# A nanobody against a pyridoxamine 5'-phosphate oxidase-like protein

The target, from Kineococcus: MGTAEEIGTAECKELLASRNLGVIAYTEHALPAIRTVNYVVDGDEVLIRTTADSIFARAVANATVALNVHVVDVDQRSGWSVTAVGRARLLPAEQSQALSGKLGTWAPEDSGQVLHLRLQKLTGRRMRAGAAQLAPDQELLLA

The starting nanobody: DVQLVESGGGLVQPGGSLRLSCAASESTFGLSIMAWYRQGPGEQRELVAVIDTRGNIDYADSVKGRFTISRDNAKNMVYLLMSNLRPEDTAVYYCNRLLRSPWGQGTQVTVSS

A model of the two together, with the target as the first chain:
């Protein structure tokens, strides 16, 4: 098992801003659910584009959710993981439409909605393999 | 709390060029999506250019190919290089975080012969 070090809040924000794909954990019909999302950091917030009136958008609107972003180097058995927890809300349709098509990592959707997630609790860990006795069942701790 | 100071506007002939600057005081500038807007006489403010934290850029169709947005995170600066200016580009130009208020005073660009 490798070692894990905490990442300070400022570095957590920078790492989050360095990627554009993450995994959001939420509750859907009283069950846990996970979804890969495209996101963009904007200051202390994260913007996630979604289809209007989707089951996902309805499940996360006004709910507490977690966004996880991580990078793994399998060969060096190292990586990092950042988790942001907070309350998500749908932006009003007029604000969501103004963002449509802006930020070229997203497919254009004329009527898409934008979820706003405030970065209220950030935790991060950096993992490095030790000078380890490698056994077949030992793996790096990943987020 | 955020101060945004636009500068670099002026009077220019058609076909000319100007470089607008925006100084921002916000400590999270490098993590903010920044944009240039403009408001012509009697018109509503329109989005002109956007640059995100990863350097992705988008432009309004009316300026694509003529305007270039850029940022310098070390100096907390955003720029708009405007080339081949036309009379219809006459407007007060504003910078801001995307879809945020309040607005600065803006900088006037006037294109006339």
């Amino acid at each position: 098992m490798g070692t894990a070090e905490e990442i300070g809040t400022a570095e957590c924000k920078e790492l989050l801003a360095s990627r554009n794909l993450g995994v959001i954990a939420y509750t859907e019909h009283a069950l846990p659910a996970i979804r890969t999302v495209n996101y963009v950091v904007d200051g202390d917030e994260v913007l996630i584009r979604t289809t209007a009136d989707s089951i996902f958008a309805r499940a996360v609107a006004n709910a507490t959710v977690a966004l996880n972003v991580h990078v793994v180097d399998v060969d060096q058995r190292s990586g990092w993981s950042v988790t942001a927890v907070g309350r998500a809300r749908l932006l009003p349709a007029e604000q969501s439409q103004a963002l449509s098509g802006k930020l070229g990592t997203w497919a254009p959707e004329d009527s898409g909605q934008v979820l706003h997630l405030r970065l209220q609790k950030l935790t991060g860990r950096r993992m490095r393999a030790g000078a380890a006795q490698l056994a077949p069942d030992q793996e790096l701790l990943l987020a | 709390d955020v101060q945004l100071v636009e500068s670099g506007g002026g009077l220019v002939q058609p076909g000319g060029s100007l470089r607008l600057s925006c100084a921002a005081s916000e400590s999270t500038f490098g993590l903010s999506i920044m944009a240039w807007y403009r408001q012509g006489p009697g018109e509503q403010r329109e989005l002109v250019a956007v640059i995100d934290t990863r350097g992705n850029i988008d432009y309004a169709d009316s300026v694509k190919g003529r305007f270039t947005i850029s940022r310098d995170n070390a100096k907390n600066m955003v720029y708009l290089l405007m080339s081949n200016l036309r009379p219809e580009d006459t407007a007060v130009y504003y910078c801001n975080r995307l879809l945020r208020s309040p607005w600065g005073q803006g900088t006037q660009v006037t294109v006339s012969s």

The site spans a helix bearing target K13 to S18, a strand and acidic turn from V40 to E45, and a helix and loop from Q95 to G104. Numbering is sequential along each chain, not by an antibody scheme, and every swap is in the binder. Each effect described rests on a model's assessment of a predicted interface, so neither structures nor outcomes are measured.

## Around the central strand

The first mutant combines I33V, R54I and R97H. Binder I33 packs against target V40, D42 and L103, R54 hydrogen-bonds to the target S18 backbone, and R97 forms a salt bridge with target D42. The calculation disfavors the mutant and finds no reliable pose, so the cost cannot be traced to one swap.

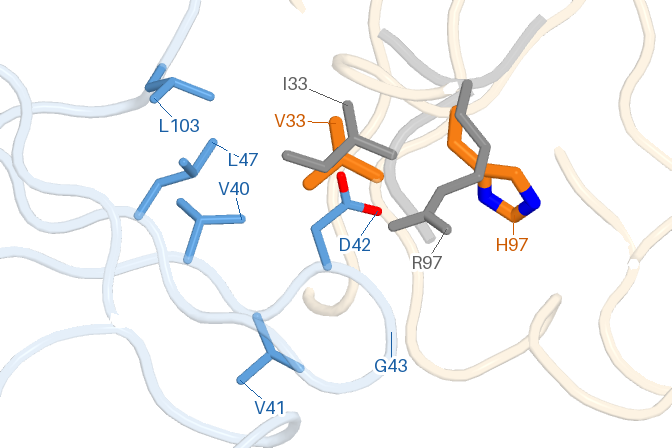
I33V and R97H near target V40, D42 and L103, with old side chains gray, new ones orange and target residues blue. Here and below, any dashes link polar atoms that lie close in one sampled model; the discussion ignores those that don't recur across predictions.

L31Y, I33L and R97Y also start from the original, whose L31 touches target K13 and pairs backbones with target G43. This mutant is predicted to bind worse. Its placement is uncertain, leaving no contacts to explain why.

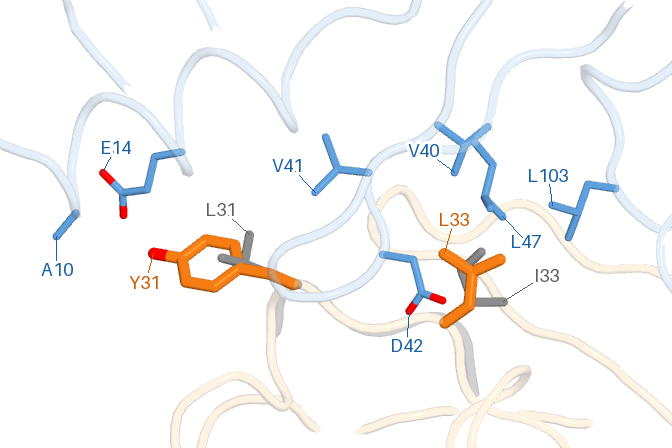
L31Y and I33L beside target E14, V40, D42 and L103.

R97Y now joins G30R and T53N. Binder G30 has no steady contact, and T53 only grazes target A17 and V41. The mutant is favored by the calculation and becomes the working design. R30 forms a salt bridge with target E14, and N53 hydrogen-bonds to the target A17 backbone. These links to the helix plausibly outweigh the bonds to target D42 that Y97 gives up.

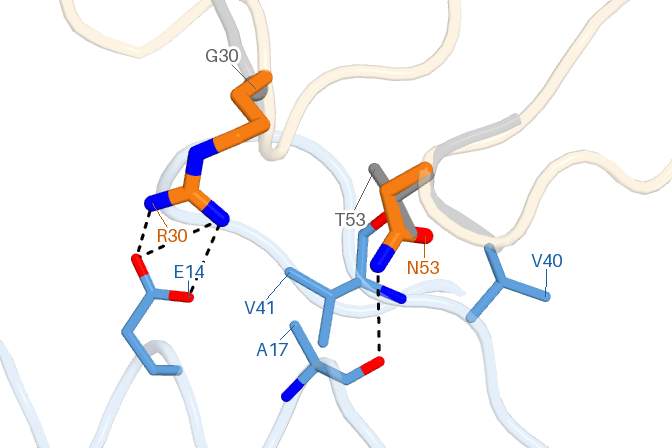
T53N and G30R with target E14, A17 and V41.

D52G, Y59D and R100L follow. Binder D52 brushes target V40, Y59 brushes target K102 and L103, and R100 pairs with target D42. Together the swaps are expected to hurt. L100 makes no steady contact, and binder L47 and V50 lose their packing on target L103; either loss could contribute.

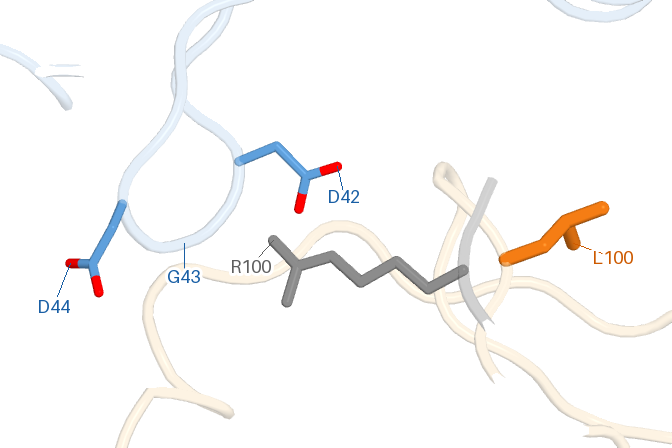
R100L beside target D42, G43 and D44.

## The helix and loop flanking the strand

L31W, N53W and D58H replace the residues bonded to target G43, A17 and the G104–T105 backbone, respectively. By the model, this mutant is far less likely to bind. No dependable pose emerges; crowding by the tryptophans is one possible cause.

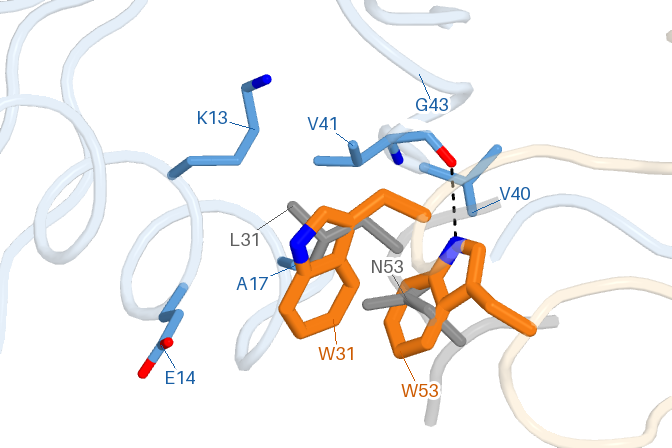
L31W and N53W among target K13, E14, A17 and G43.

R30G and N53T restore the original residues opposite target E14 and A17, while S32N changes a serine that skims target D42 and G43. The calculation strongly disfavors the combination and cannot place it with confidence. Losing the helix links with R97 already gone may be responsible, though S32N could share the blame.

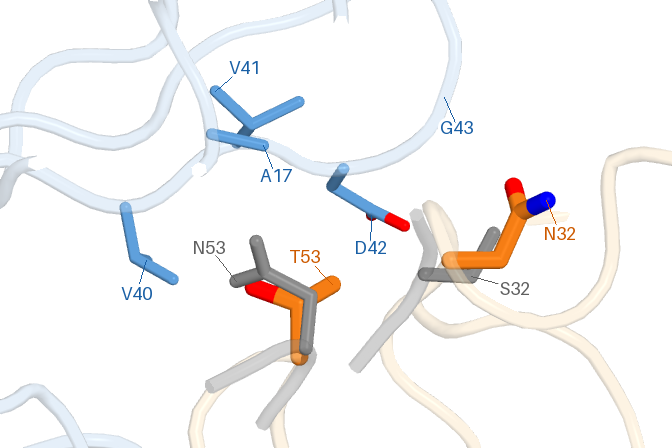
N53T and S32N near target A17, D42 and G43.

R54L and D58L replace side chains that hydrogen-bond to target backbone, at S18 and at G104 and T105. Predicted binding is about the same, and the working design stays. L54 rests against target S18 and R19, and L58 against target G101, so packing may compensate for the lost bonds.

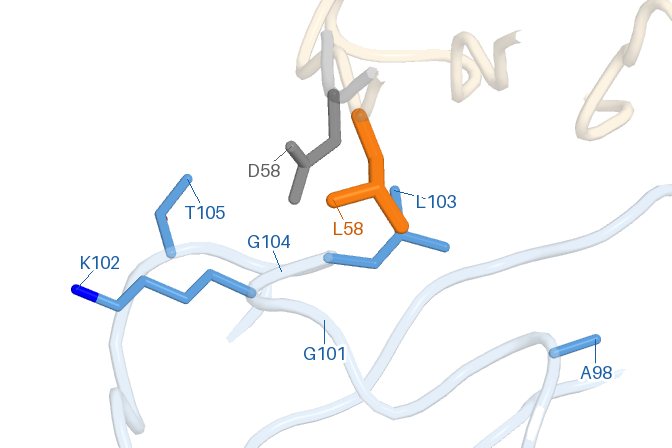
D58L along the target loop from G101 to T105.

## CDR3 and its surroundings

S32P, L98G and R100S alter the serine near target G43, a leucine lying against target L99, and the arginine paired with target D42. The mutant is predicted to bind much worse. It has no trustworthy pose, and lost packing, lost charge and an altered backbone are all candidate causes.

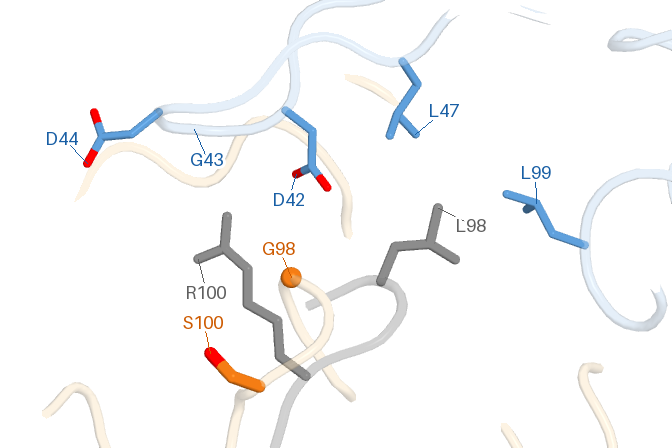
R100S and L98G, laid onto the working design's pose, with target D42 and L99.

L99F is made alone, at a binder leucine that touches target L91, Q95 and L99. The swap is expected to help and is carried forward. F99 lies against target Q95, A98 and L99, where a broad nonpolar ring probably covers the helix surface better. Binder D58 also shifts toward target K102.

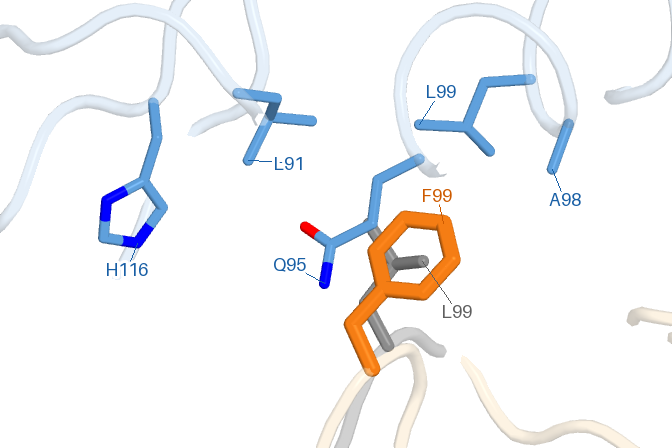
L99F with target L91, Q95, A98 and L99.

D58N removes the charge from a residue now bonded to the backbone of target K102 and L103. The calculation is essentially indifferent, and D58 is retained. N58 keeps the packing and the bond to target K102, suggesting that the charge matters little.

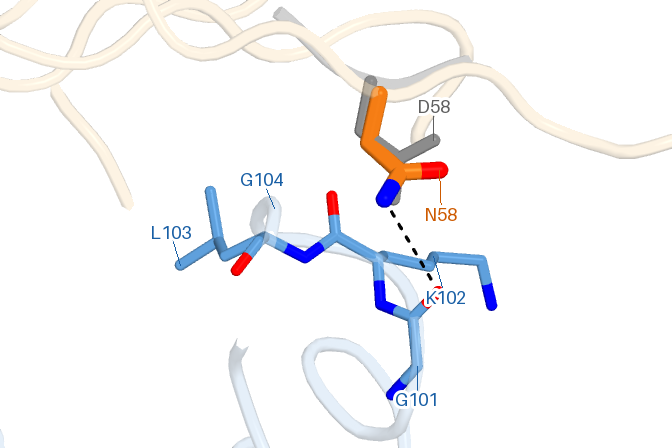
D58N beside target K102 and L103.

R54G removes the side chain bonded to target S18, while F99Y adds a hydroxyl to the ring on target Q95, A98 and L99. The pair is much less likely to bind, by the model. The pose shifts: Y99 reaches target L47 and L91 and bonds to the target Q95 backbone, G54 loses contact, and N53 releases target A17. Either swap might drive this rearrangement.

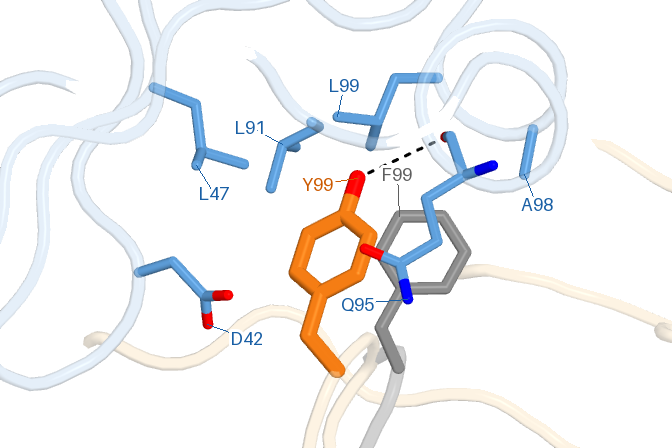
F99Y among target L47, L91, Q95 and L99.

R100V, on its own, replaces the arginine that forms salt bridges with target D42 and E45. It is expected to hurt greatly. No convincing pose remains, which suggests that this acidic patch needs a long, positively charged partner.

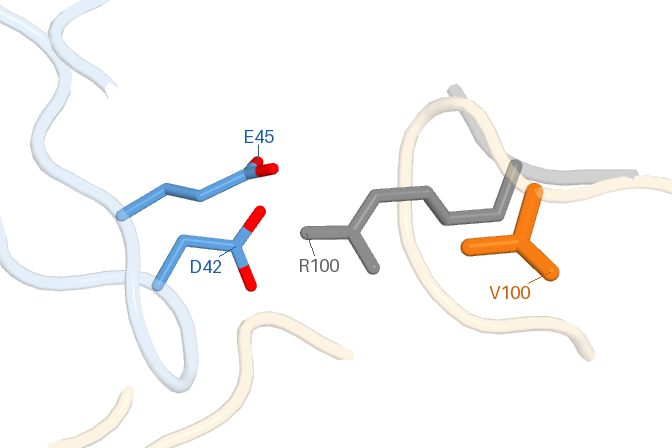
R100V opposite target D42 and E45.

## The faces around target G43, L99 and L103

L31F and V50M enlarge two nonpolar residues: L31 meets target K13 and G43, and V50 meets target L103. The mutant is predicted to bind better and becomes the working design. F31 spreads over target K13, E14, A17 and G43 and adds a backbone bond to target D42, while M50 reaches target L99, K102 and L103. Fuller packing is the likely reason, though the shares of the swaps cannot be separated.

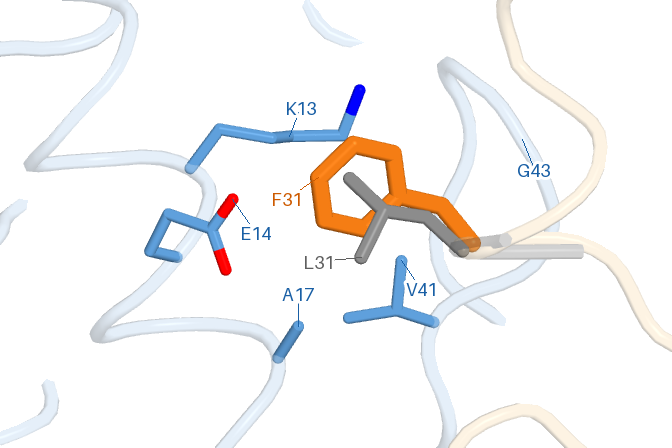
L31F with target K13, E14, A17 and G43.

N56H and F99Q change an asparagine now resting on target L103 and the ring on the target Q95–L99 helix. The calculation disfavors them. H56 has no steady contact, and Q99 leaves the helix to hydrogen-bond with target D42, apparently a poor trade for the packing.

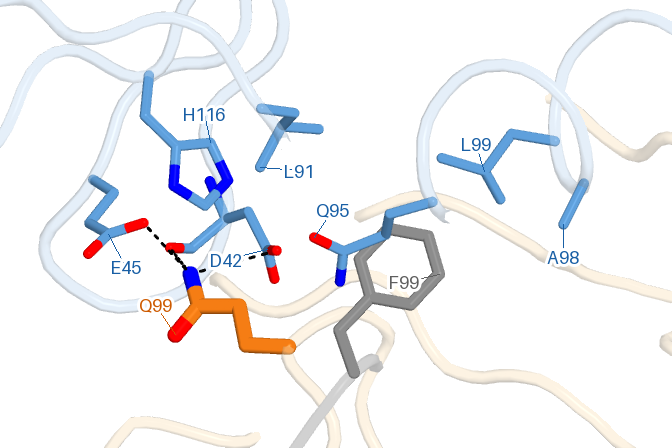
F99Q with target D42, Q95, A98 and L99.

F31Y and D52A alter the ring beside target K13 and an aspartate now packed against target V40 and L103. By the model, binding becomes less likely. Y31 keeps the packing but loses the backbone bond to target D42, and A52 scarcely reaches target V40. Binder N53 also loses its bond to target A17, so the cost may be distributed.

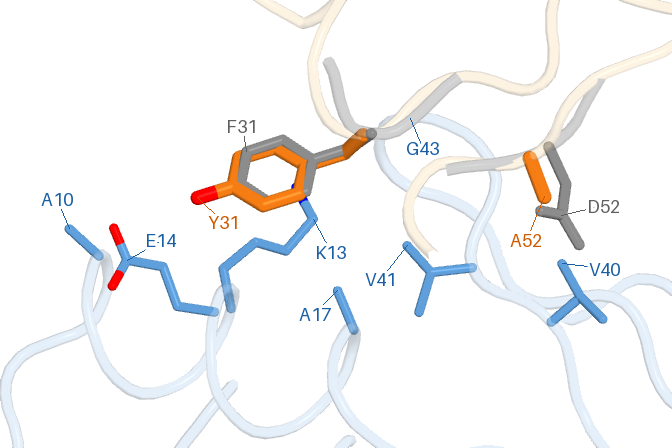
F31Y and D52A near target K13, E14, A17 and V40.

I33P, Y59D and F99L affect the isoleucine whose backbone bonds to target D42, a tyrosine grazing target K102, and the ring on target A98. Predicted binding is far worse, with no secure pose. Proline cannot donate a backbone hydrogen bond, which may add to the cost of undoing L99F.

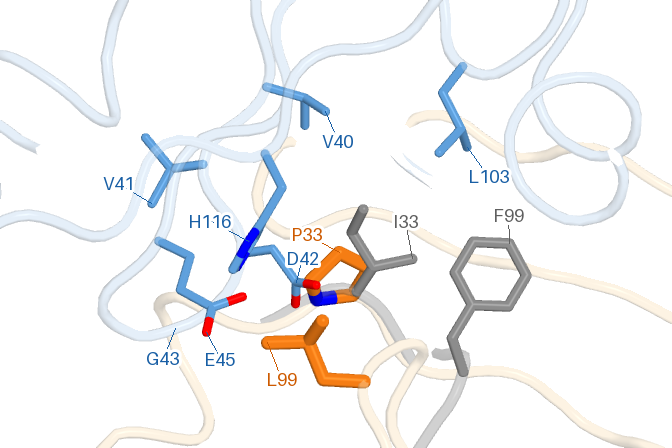
F99L and I33P, laid onto the working design's pose, with target V40, D42 and L103.

F99Q is next paired with D58W, at the aspartate that touches target K102 and bonds to the target L103 backbone. This combination is expected to hurt. W58 keeps the packing without the bond, and Q99 finds no steady partner, so lost helix coverage is again a likely contributor.

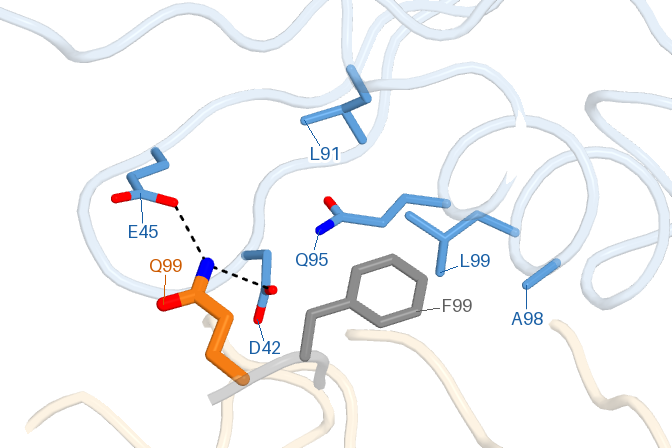
F99Q near target L91, Q95, A98 and L99.

F99N alone puts a small amide in place of the ring on target Q95, A98 and L99. It is disfavored by the calculation. N99 only skims the helix and distant contacts loosen, including the F31 bond to target D42, although binder D58 gains a salt bridge with target K102. The ring seems to help seat the whole nanobody.

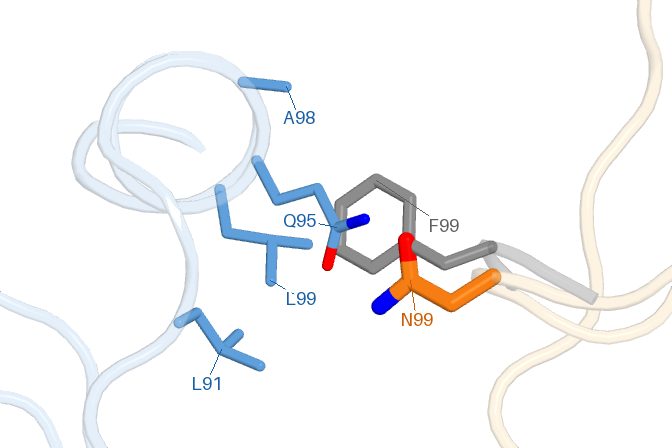
F99N facing target Q95, A98 and L99.

## The assembled interface

The best design carries G30R, L31F, V50M, T53N, R97Y and L99F. It is predicted to bind far better than the start, with a confidently modelled interface.

Its sequence: DVQLVESGGGLVQPGGSLRLSCAASESTFRFSIMAWYRQGPGEQRELVAMIDNRGNIDYADSVKGRFTISRDNAKNMVYLLMSNLRPEDTAVYYCNYLFRSPWGQGTQVTVSS

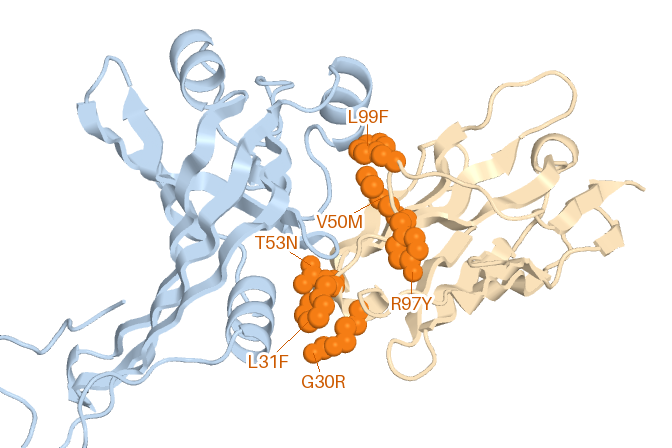
The whole complex, with the target pale blue, the binder pale orange and side chains that differ from the start as orange spheres.

The predictions favor nonpolar packing framed by polar links. Phenylalanine at binder 99 covers target Q95, A98 and L99, the clearest individual gain. Phenylalanine at 31 and methionine at 50, favored as a pair, cover the helix at target K13 and the surface around target L103. Isoleucine at 33 packs on the central strand and bonds to it through the backbone. Arginine at 30 and asparagine at 53, introduced together with R97Y, link to target E14 and A17.

The model also favors keeping arginine at binder 100: valine there is very costly, although R100 is not among the steady contacts of the best design. Position 58 accepts asparagine, and 54 and 58 together accept leucine. The calculations argue against small or polar residues at 99 and removal of the charge at 100. More tentatively, since these swaps come only in combinations, they argue against proline at 32 or 33 and tryptophan at 31 or 53.